Student: The target is a STAS domain-containing protein from Actinomadura, possibly just one domain of it: MTASPSALPLGPRLRVDMAAAGPWIVIELFGELDLATVPALMEQAETAIAMTGAPWLALDLSQVSFCDSSGLNAFIRLWKHLRKVRGELALLRPHRRVFNLLERTGLDGVMQICDTLPA

The starting binder is a nanobody, numbered sequentially along its chain: QVQLQESGGGLVQAGGSLRLSCKASGIVYSIGFTTWYRQAPGKERELVALILSDDIEATVDSVKGRFTISRDNVQNTVYLEMNNLKPEDTAVYYCNAMDDNLEYSYWGQGTQVTVSS

Here is the predicted structure of the unmutated complex.
């Protein structure tokens, strides 16, 4: 019974919570965005789109410590989907490293990056 | 040392088509994340299109339906196919490519596209 605690499954490297801020559905992300963790983000985001039709969706990146090309792929996929359904996408409060990645890849010219959500 | 070379620019009449190429040489693997920008005289450089893989690409609204970005990993080349060109598309077009780890990026020298009315 008392195997080492390390024998238990490790917790997820990405936690995904949902919140609301005025007209925005906010997906709060904690941890790392990579090939293994992006499906958890996509599941929650696509559910929000399906349930509301044309949501204003924000990804809160303030607790995202790592983002690679899989994470950027997810942002582009969500942005394309939201444009198709006439919703909105905002990226909220990326830390400096993630913001620099968004800037170098040009995504700061494609989608909104905000410190605070517009009302 | 990676070098990017844009080609395929030129003079074309409105309604015409051009295909721009962005080919990487030097080191080694495939071009990763690639972005096309353009800069018209007196204006700031603006994003046109980007691609991570054949299935994942985006174009800005001003060129949607007219421009298509694609990649040939064997040739290590990214293409921007431009159709139904308009005088407002006149600009120097630049590609920017990043390595697979998104740590380094490289710029080409640009290729001039001129669309006459």
């Amino acid at each position: 019974m008392t195997a080492s605690p390390s024998a238990l499954p490790l917790g997820p490297r990405l936690r995904v919570d949902m919140a609301a801020a005025g007209p925005w559905i906010v997906i709060e992300l904690f941890g790392e965005l990579d090939l293994a963790t992006v499906p958890a983000l996509m599941e929650q985001a696509e559910t929000a789109i399906a349930m509301t039709g044309a949501p204003w969706l924000a990804l809160d990146l303030s607790q995202v410590s790592f983002c690679d090309s899989s994470g950027l792929n997810a942002f582009i996929r969500l942005w394309k989907h939201l444009r198709k359904v006439r919703g909105e996408l905002a990226l909220l409060r990326p830390h400096r490293r993630v913001f620099n990645l968004l800037e170098r890849t040009g995504l700061d010219g494609v989608m909104q990056i905000c410190d605070t959500l517009p009302a | 040392q990676v070098q990017l070379q844009e080609s395929g620019g030129g003079l074309v009449q409105a309604g015409g088509s051009l295909r721009l190429s962005c080919k990487a040489s030097g080191i080694v693997y495939s071009i990763g994340f690639t972005t096309w920008y353009r800069q018209a005289p007196g204006k700031e450089r603006e994003l046109v299109a980007l691609i991570l893989s054949d299935d994942i690409e985006a174009t800005v609204d001003s060129v949607k339906g007219r421009f298509t970005i694609s990649r040939d990993n064997v040739q290590n080349t990214v293409y921007l196919e431009m159709n139904n060109l308009k005088p407002e598309d006149t600009a120097v077009y630049y590609c920017n490519a990043m390595d697979d780890n998104l740590e380094y990026s490289y710029w080409g020298q640009g290729t001039q596209v001129t669309v006459s009315s």

Where do they meet?

Tutor: Mainly on the target's helices, where hydrophobic L72, I76, W79, L101, L107 and V110 lie among polar S69, N73 and T105 and basic R77, K80, R83 and R104. Its loops add F66, C67, D68 and G106. Every structure and effect we discuss comes from computation rather than measurement.

Student: In CDR2, the binder's I56 rests against the target's N73, I76 and R77. I56D would impair recognition of the target. True?

Tutor: Not true; predicted recognition stays steady. The aspartate forms salt bridges with the target's R77 and K80, and binder D54 also pairs with R77, but binder E57 loses its bridge to K80. The gains may simply offset that loss and the missing hydrophobic contact. The parent sequence, our best so far, stays unchanged.

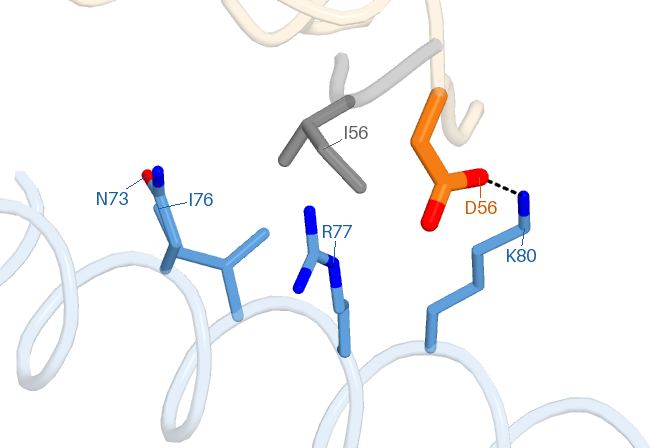
I56D beside target N73, I76, R77 and K80, with the old side chain gray, the new one orange and target residues blue. In every panel, a dashed line is a polar contact in that particular model; the text goes by what most predictions agree on, which may be fewer bonds.

Student: In CDR3, the binder's L102 contacts target S69, L72 and L101, with a backbone hydrogen bond to R104. Would swapping in L102H be an upgrade?

Tutor: No, a predicted downgrade. No reliable bound arrangement emerges, so I can't describe new contacts. A polar ring is probably a poor substitute for leucine beside two target leucines.

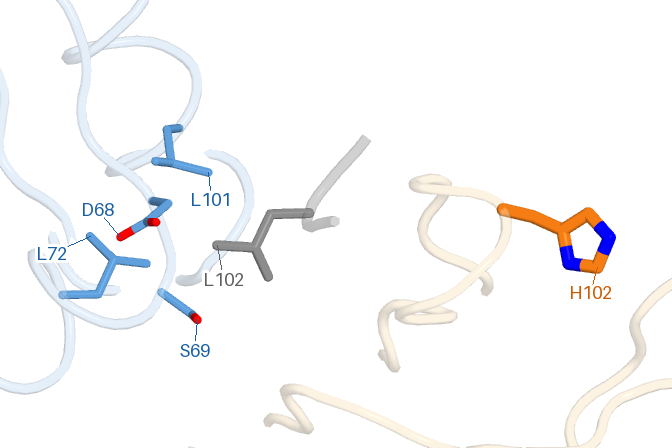
L102H, laid onto the earlier design's pose, with target D68, S69, L72 and L101.

Student: The binder's L50, in CDR2, leans on target I76. True or false: L50D strengthens binding.

Tutor: False; predicted binding gets weaker, and the binder's placement becomes uncertain. Putting a carboxylate against a hydrophobic surface likely strips it of water without offering a partner in return.

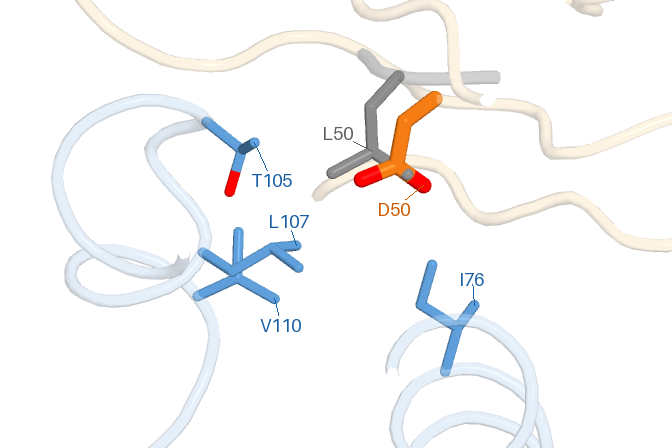
L50D with target I76, T105, L107 and V110.

Student: In CDR1, the binder's F33 lies against target L72 and T105. If we introduce F33I, should we expect improvement?

Tutor: Yes, a large improvement is expected. The isoleucine itself only grazes T105, but other binder residues adjust: L50 moves from target I76 to L107, D54 forms a salt bridge with R77, and D100 makes a backbone-to-backbone hydrogen bond with S69. Removing the bulky ring may let the surrounding loops settle more closely. F33I joins the parent sequence.

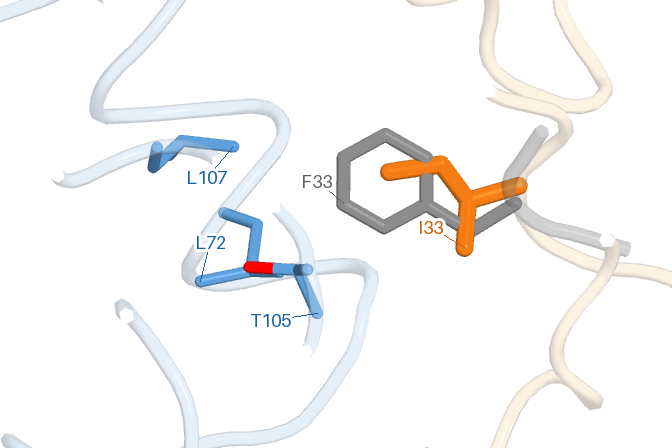
F33I with target L72, T105 and L107.

Student: The binder's I56 now touches target R77 and K80. Does I56W leave affinity intact?

Tutor: No, predicted affinity drops sharply, and the model finds no convincing way to dock the binder. The large, rigid indole may not fit against this helix.

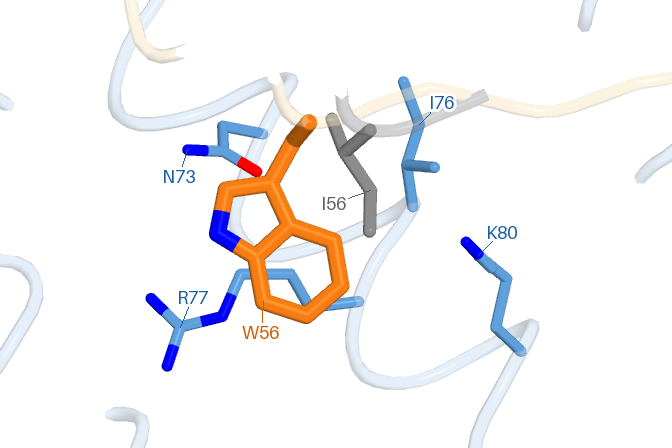
I56W with target N73, I76, R77 and K80.

Student: Take that same isoleucine, against target R77 and K80. I56L would impair recognition. True?

Tutor: Not true; recognition is predicted to improve. Leucine reaches the target's N73 and I76 while keeping R77. It has the same volume as isoleucine but branches farther from the backbone, which seems to suit this surface. The parent sequence now carries F33I/I56L.

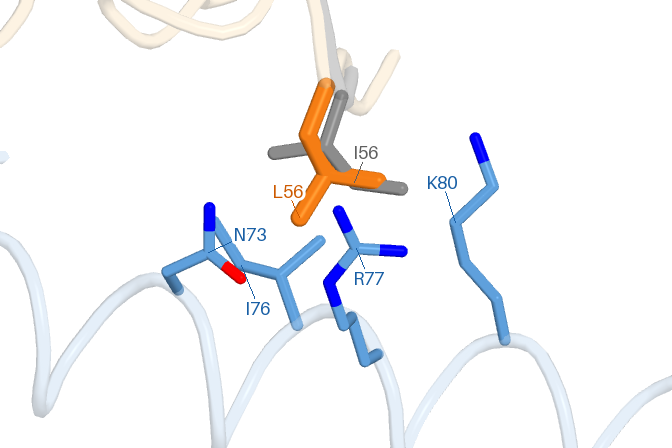
I56L with target N73, I76, R77 and K80.

Student: The binder's M98, in CDR3, lies along target R104 and T105. Suppose we swap in M98E. Is that an upgrade?

Tutor: No, a large predicted downgrade. Glutamate does form a salt bridge with R104, but methionine's packing goes. So do the binder's hydrogen bonds from Y37 to target G106 and from D100 to S69, along with L52's contact with I76, although Y37 gains contact with T105. An exposed ion pair competes with water and probably cannot repay all that.

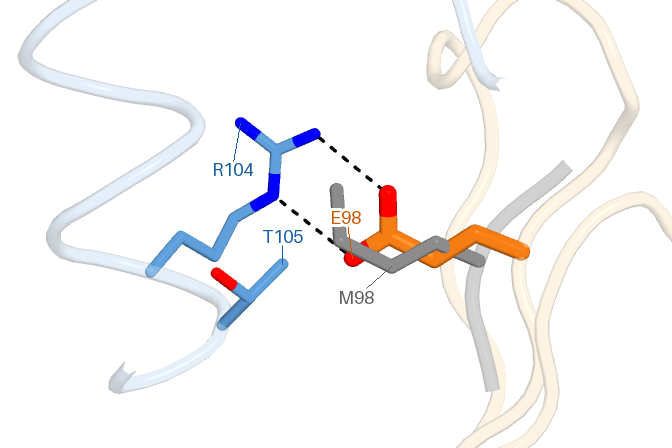
M98E with target R104 and T105.

Student: The binder's L56 covers target N73, I76 and R77. True or false: L56D strengthens binding.

Tutor: False; modelled binding gets much weaker. Aspartate hydrogen-bonds to N73 and pairs with R77, but no longer covers I76. Binder L52 also leaves I76, and binder D54 loses its own bridge to R77.

Student: Why does aspartate make no difference in the starting design, then?

Tutor: The comparison differs. There it replaces isoleucine and adds salt bridges. Here it replaces a better-fitting leucine, and D54 already engages R77, so the two aspartates may compete for one partner.

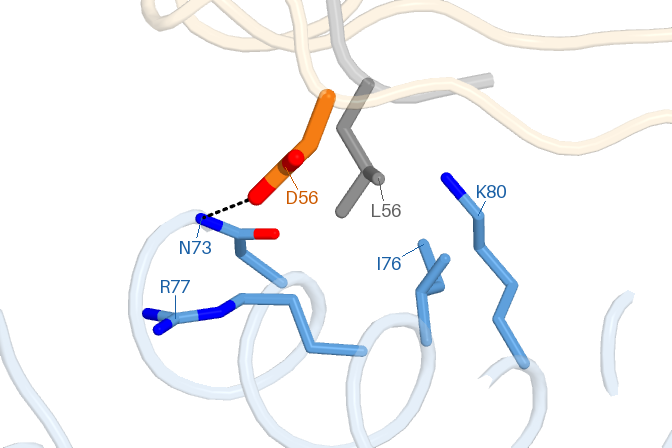
L56D with target N73, I76, R77 and K80.

Student: In CDR2, the binder's A58 only just reaches target I76 and W79. Should we expect A58T to improve the binder?

Tutor: No, expect no meaningful change. Threonine merely brushes the target's W79 and K80, while binder I33 gains contact with T105, M98 loses it, and D100 loses a hydrogen bond to S69. The slightly larger side chain apparently adds little useful surface, and A58 stays.

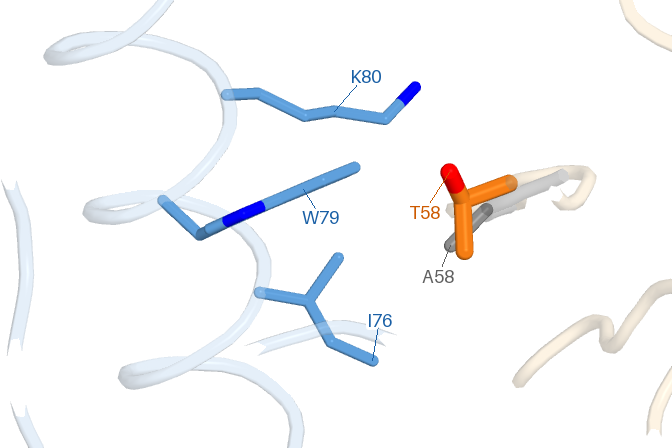
A58T with target I76, W79 and K80.

Student: Back to the binder's L56, on target N73, I76 and R77. Does L56F leave affinity intact?

Tutor: No, computed affinity falls steeply. The ring contacts I76, R77 and K80 but gives up N73. The binder also loses hydrogen bonds from D54 to N73 and from D100 to S69, plus M98's contact with T105. As with tryptophan, aromatic bulk here may push the neighbours out of position.

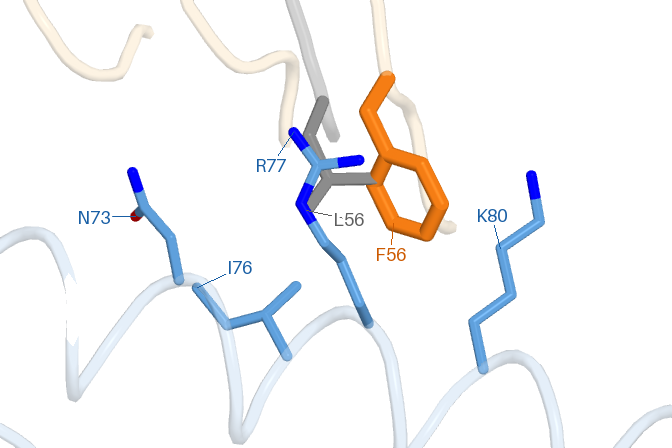
L56F with target N73, I76, R77 and K80.

Student: The binder's L52, also in CDR2, sits on target N73 and I76. L52Y would impair recognition. True?

Tutor: True, predicted recognition is badly impaired. Tyrosine keeps both contacts, adds the target's S69 and hydrogen-bonds to the backbone of N73. However, binder D54 loses its salt bridge to R77, and D100 a hydrogen bond to S69. Accommodating the ring seems to cost more than it gains.

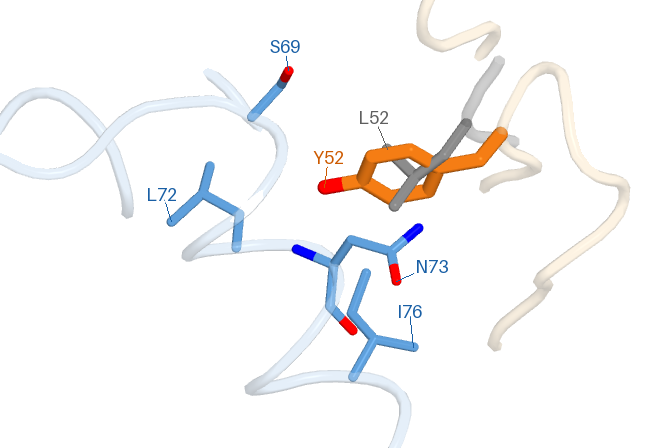
L52Y with target S69, L72, N73 and I76.

Student: The binder's N101, in CDR3, makes only glancing contact with target F66 and D68. Would N101D be an upgrade?

Tutor: No, the prediction is a downgrade. The shape hardly changes, but a negative charge now sits close to the target's D68. Repulsion is the likely cause, even though binder I33 gains contact with T105.

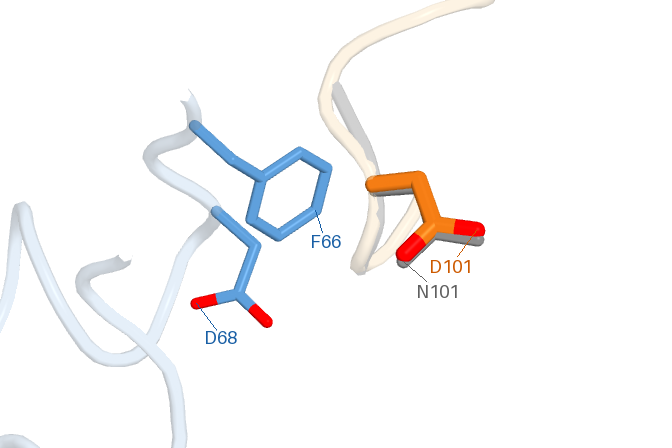
N101D with target F66 and D68.

Student: Consider the binder's L52 again, against target N73 and I76. True or false: L52G strengthens binding.

Tutor: False; binding is predicted to weaken. Glycine scarcely reaches N73, and binder D54 loses its hydrogen bond there. New hydrogen bonds from binder S53 to N73 and from T35 to the backbone of T105 don't make up for it. Glycine removes packing and can loosen a loop. Taken with tyrosine, this suggests a medium-sized side chain fits best.

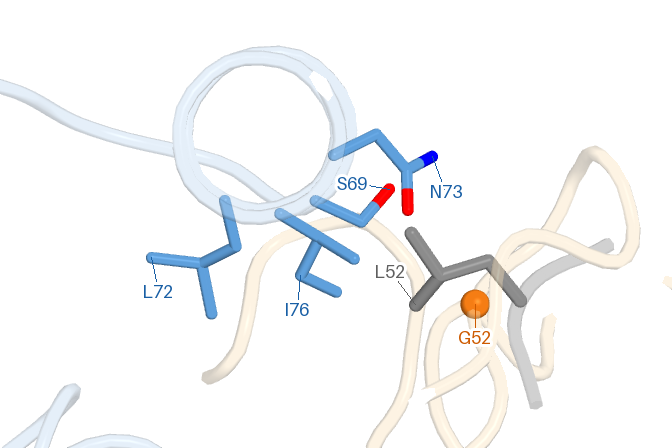
L52G with target S69, L72, N73 and I76.

Student: The binder's L102 now nestles among target D68, S69, L72, L101 and T105, still with its backbone bond to R104. If we introduce L102R, should we expect improvement?

Tutor: No, expect a steep decline, with no trustworthy bound structure. Arginine could in principle pair with D68, but it also brings positive charge toward the target's leucines and R104. As with histidine, losing a compact hydrophobic side chain is a plausible explanation.

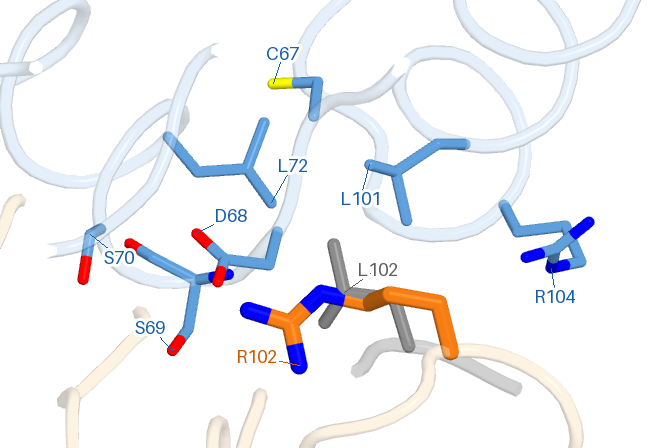
L102R with target C67, D68, S69, S70, L72, L101 and R104.

Student: With the binder's L56 lying on target N73, I76 and R77, does L56R leave affinity intact?

Tutor: No, predicted affinity drops a long way, and how the binder would sit is unclear. A long, positive side chain near the target's R77 and K80 probably suffers from both crowding and repulsion.

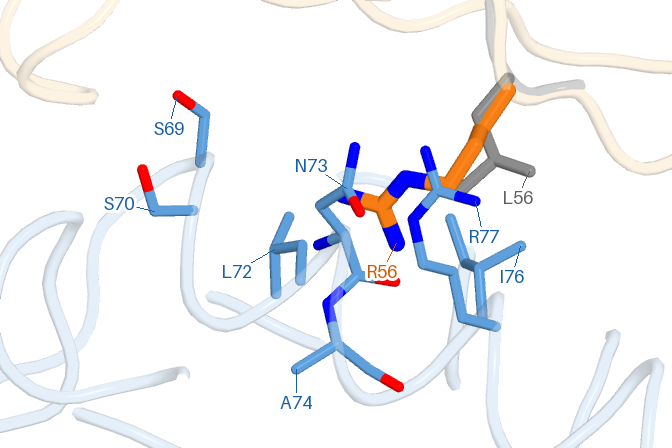
L56R, laid onto the earlier design's pose, with target S69, S70, L72, N73, A74, I76 and R77.

Student: The binder's A58 still only skims target I76 and W79. A58L would impair recognition. True?

Tutor: Not true; modelled recognition improves. Leucine packs against the target's I76, W79 and V110, apparently filling a hydrophobic patch that alanine and threonine are too short to use. That seems to outweigh binder L52 leaving I76, M98 leaving R104, and Y37 trading its bond to G106 for contact with T105. The parent sequence becomes F33I/I56L/A58L.

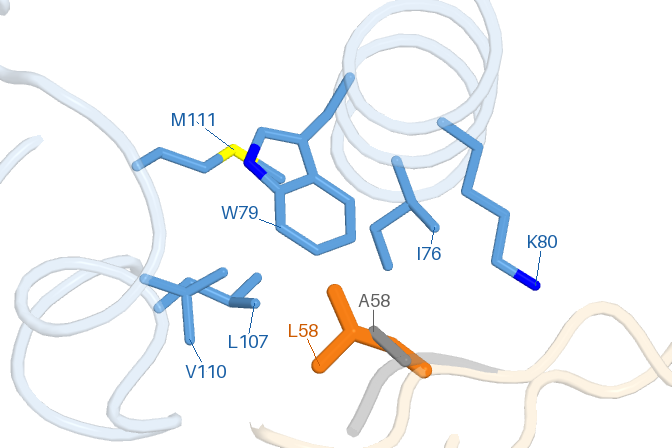
A58L with target I76, W79, K80, L107, V110 and M111.

Student: The binder's L50 now rests on target L107. Suppose we swap in L50I. Is that an upgrade?

Tutor: No, more of a wash in the predictions. Isoleucine keeps the contact with L107. Given the result with aspartate, hydrophobic character probably matters more here than branching. L50 stays.

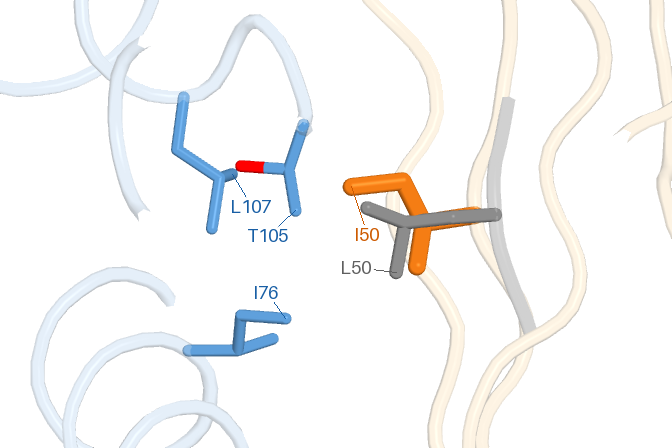
L50I with target I76, T105 and L107.

Student: Which design comes out best overall?

Tutor: F33I/I56L/A58L, which has a confidently modelled interface and is predicted to bind far better than the start. Its sequence is: QVQLQESGGGLVQAGGSLRLSCKASGIVYSIGITTWYRQAPGKERELVALILSDDLELTVDSVKGRFTISRDNVQNTVYLEMNNLKPEDTAVYYCNAMDDNLEYSYWGQGTQVTVSS

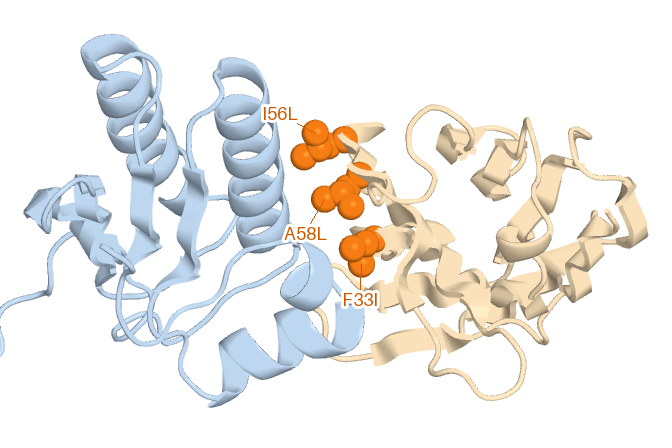
The whole final complex, with the target pale blue, the binder pale orange and side chains that differ from the start as orange spheres.

Student: So what does this target want from a binder?

Tutor: The predictions favor medium-sized aliphatic side chains along its helices. Binder L56 covers target N73, I76 and R77; L58 reaches I76, W79 and V110; L52 meets S69 and N73; and L102 sits by L72 and L101. Binder position 50 takes leucine or isoleucine against target L107, and position 33 prefers isoleucine to phenylalanine.

Polar contacts surround that packing. Binder D54, E57 and D61 pair with target R77, K80 and R83 respectively, while D100 hydrogen-bonds to S69 and Y37 to the backbone of R104 and T105. These are features of the model that no mutation tests directly.

On the binder, the predictions argue against aromatic rings at 52 and 56, glycine at 52, histidine at 102, charge in place of the hydrophobic residues at 50, 56, 98 and 102, and an acid at 101 beside target D68. They favor filling unused hydrophobic space while preserving the neighbouring polar contacts, over trading good packing for a new salt bridge.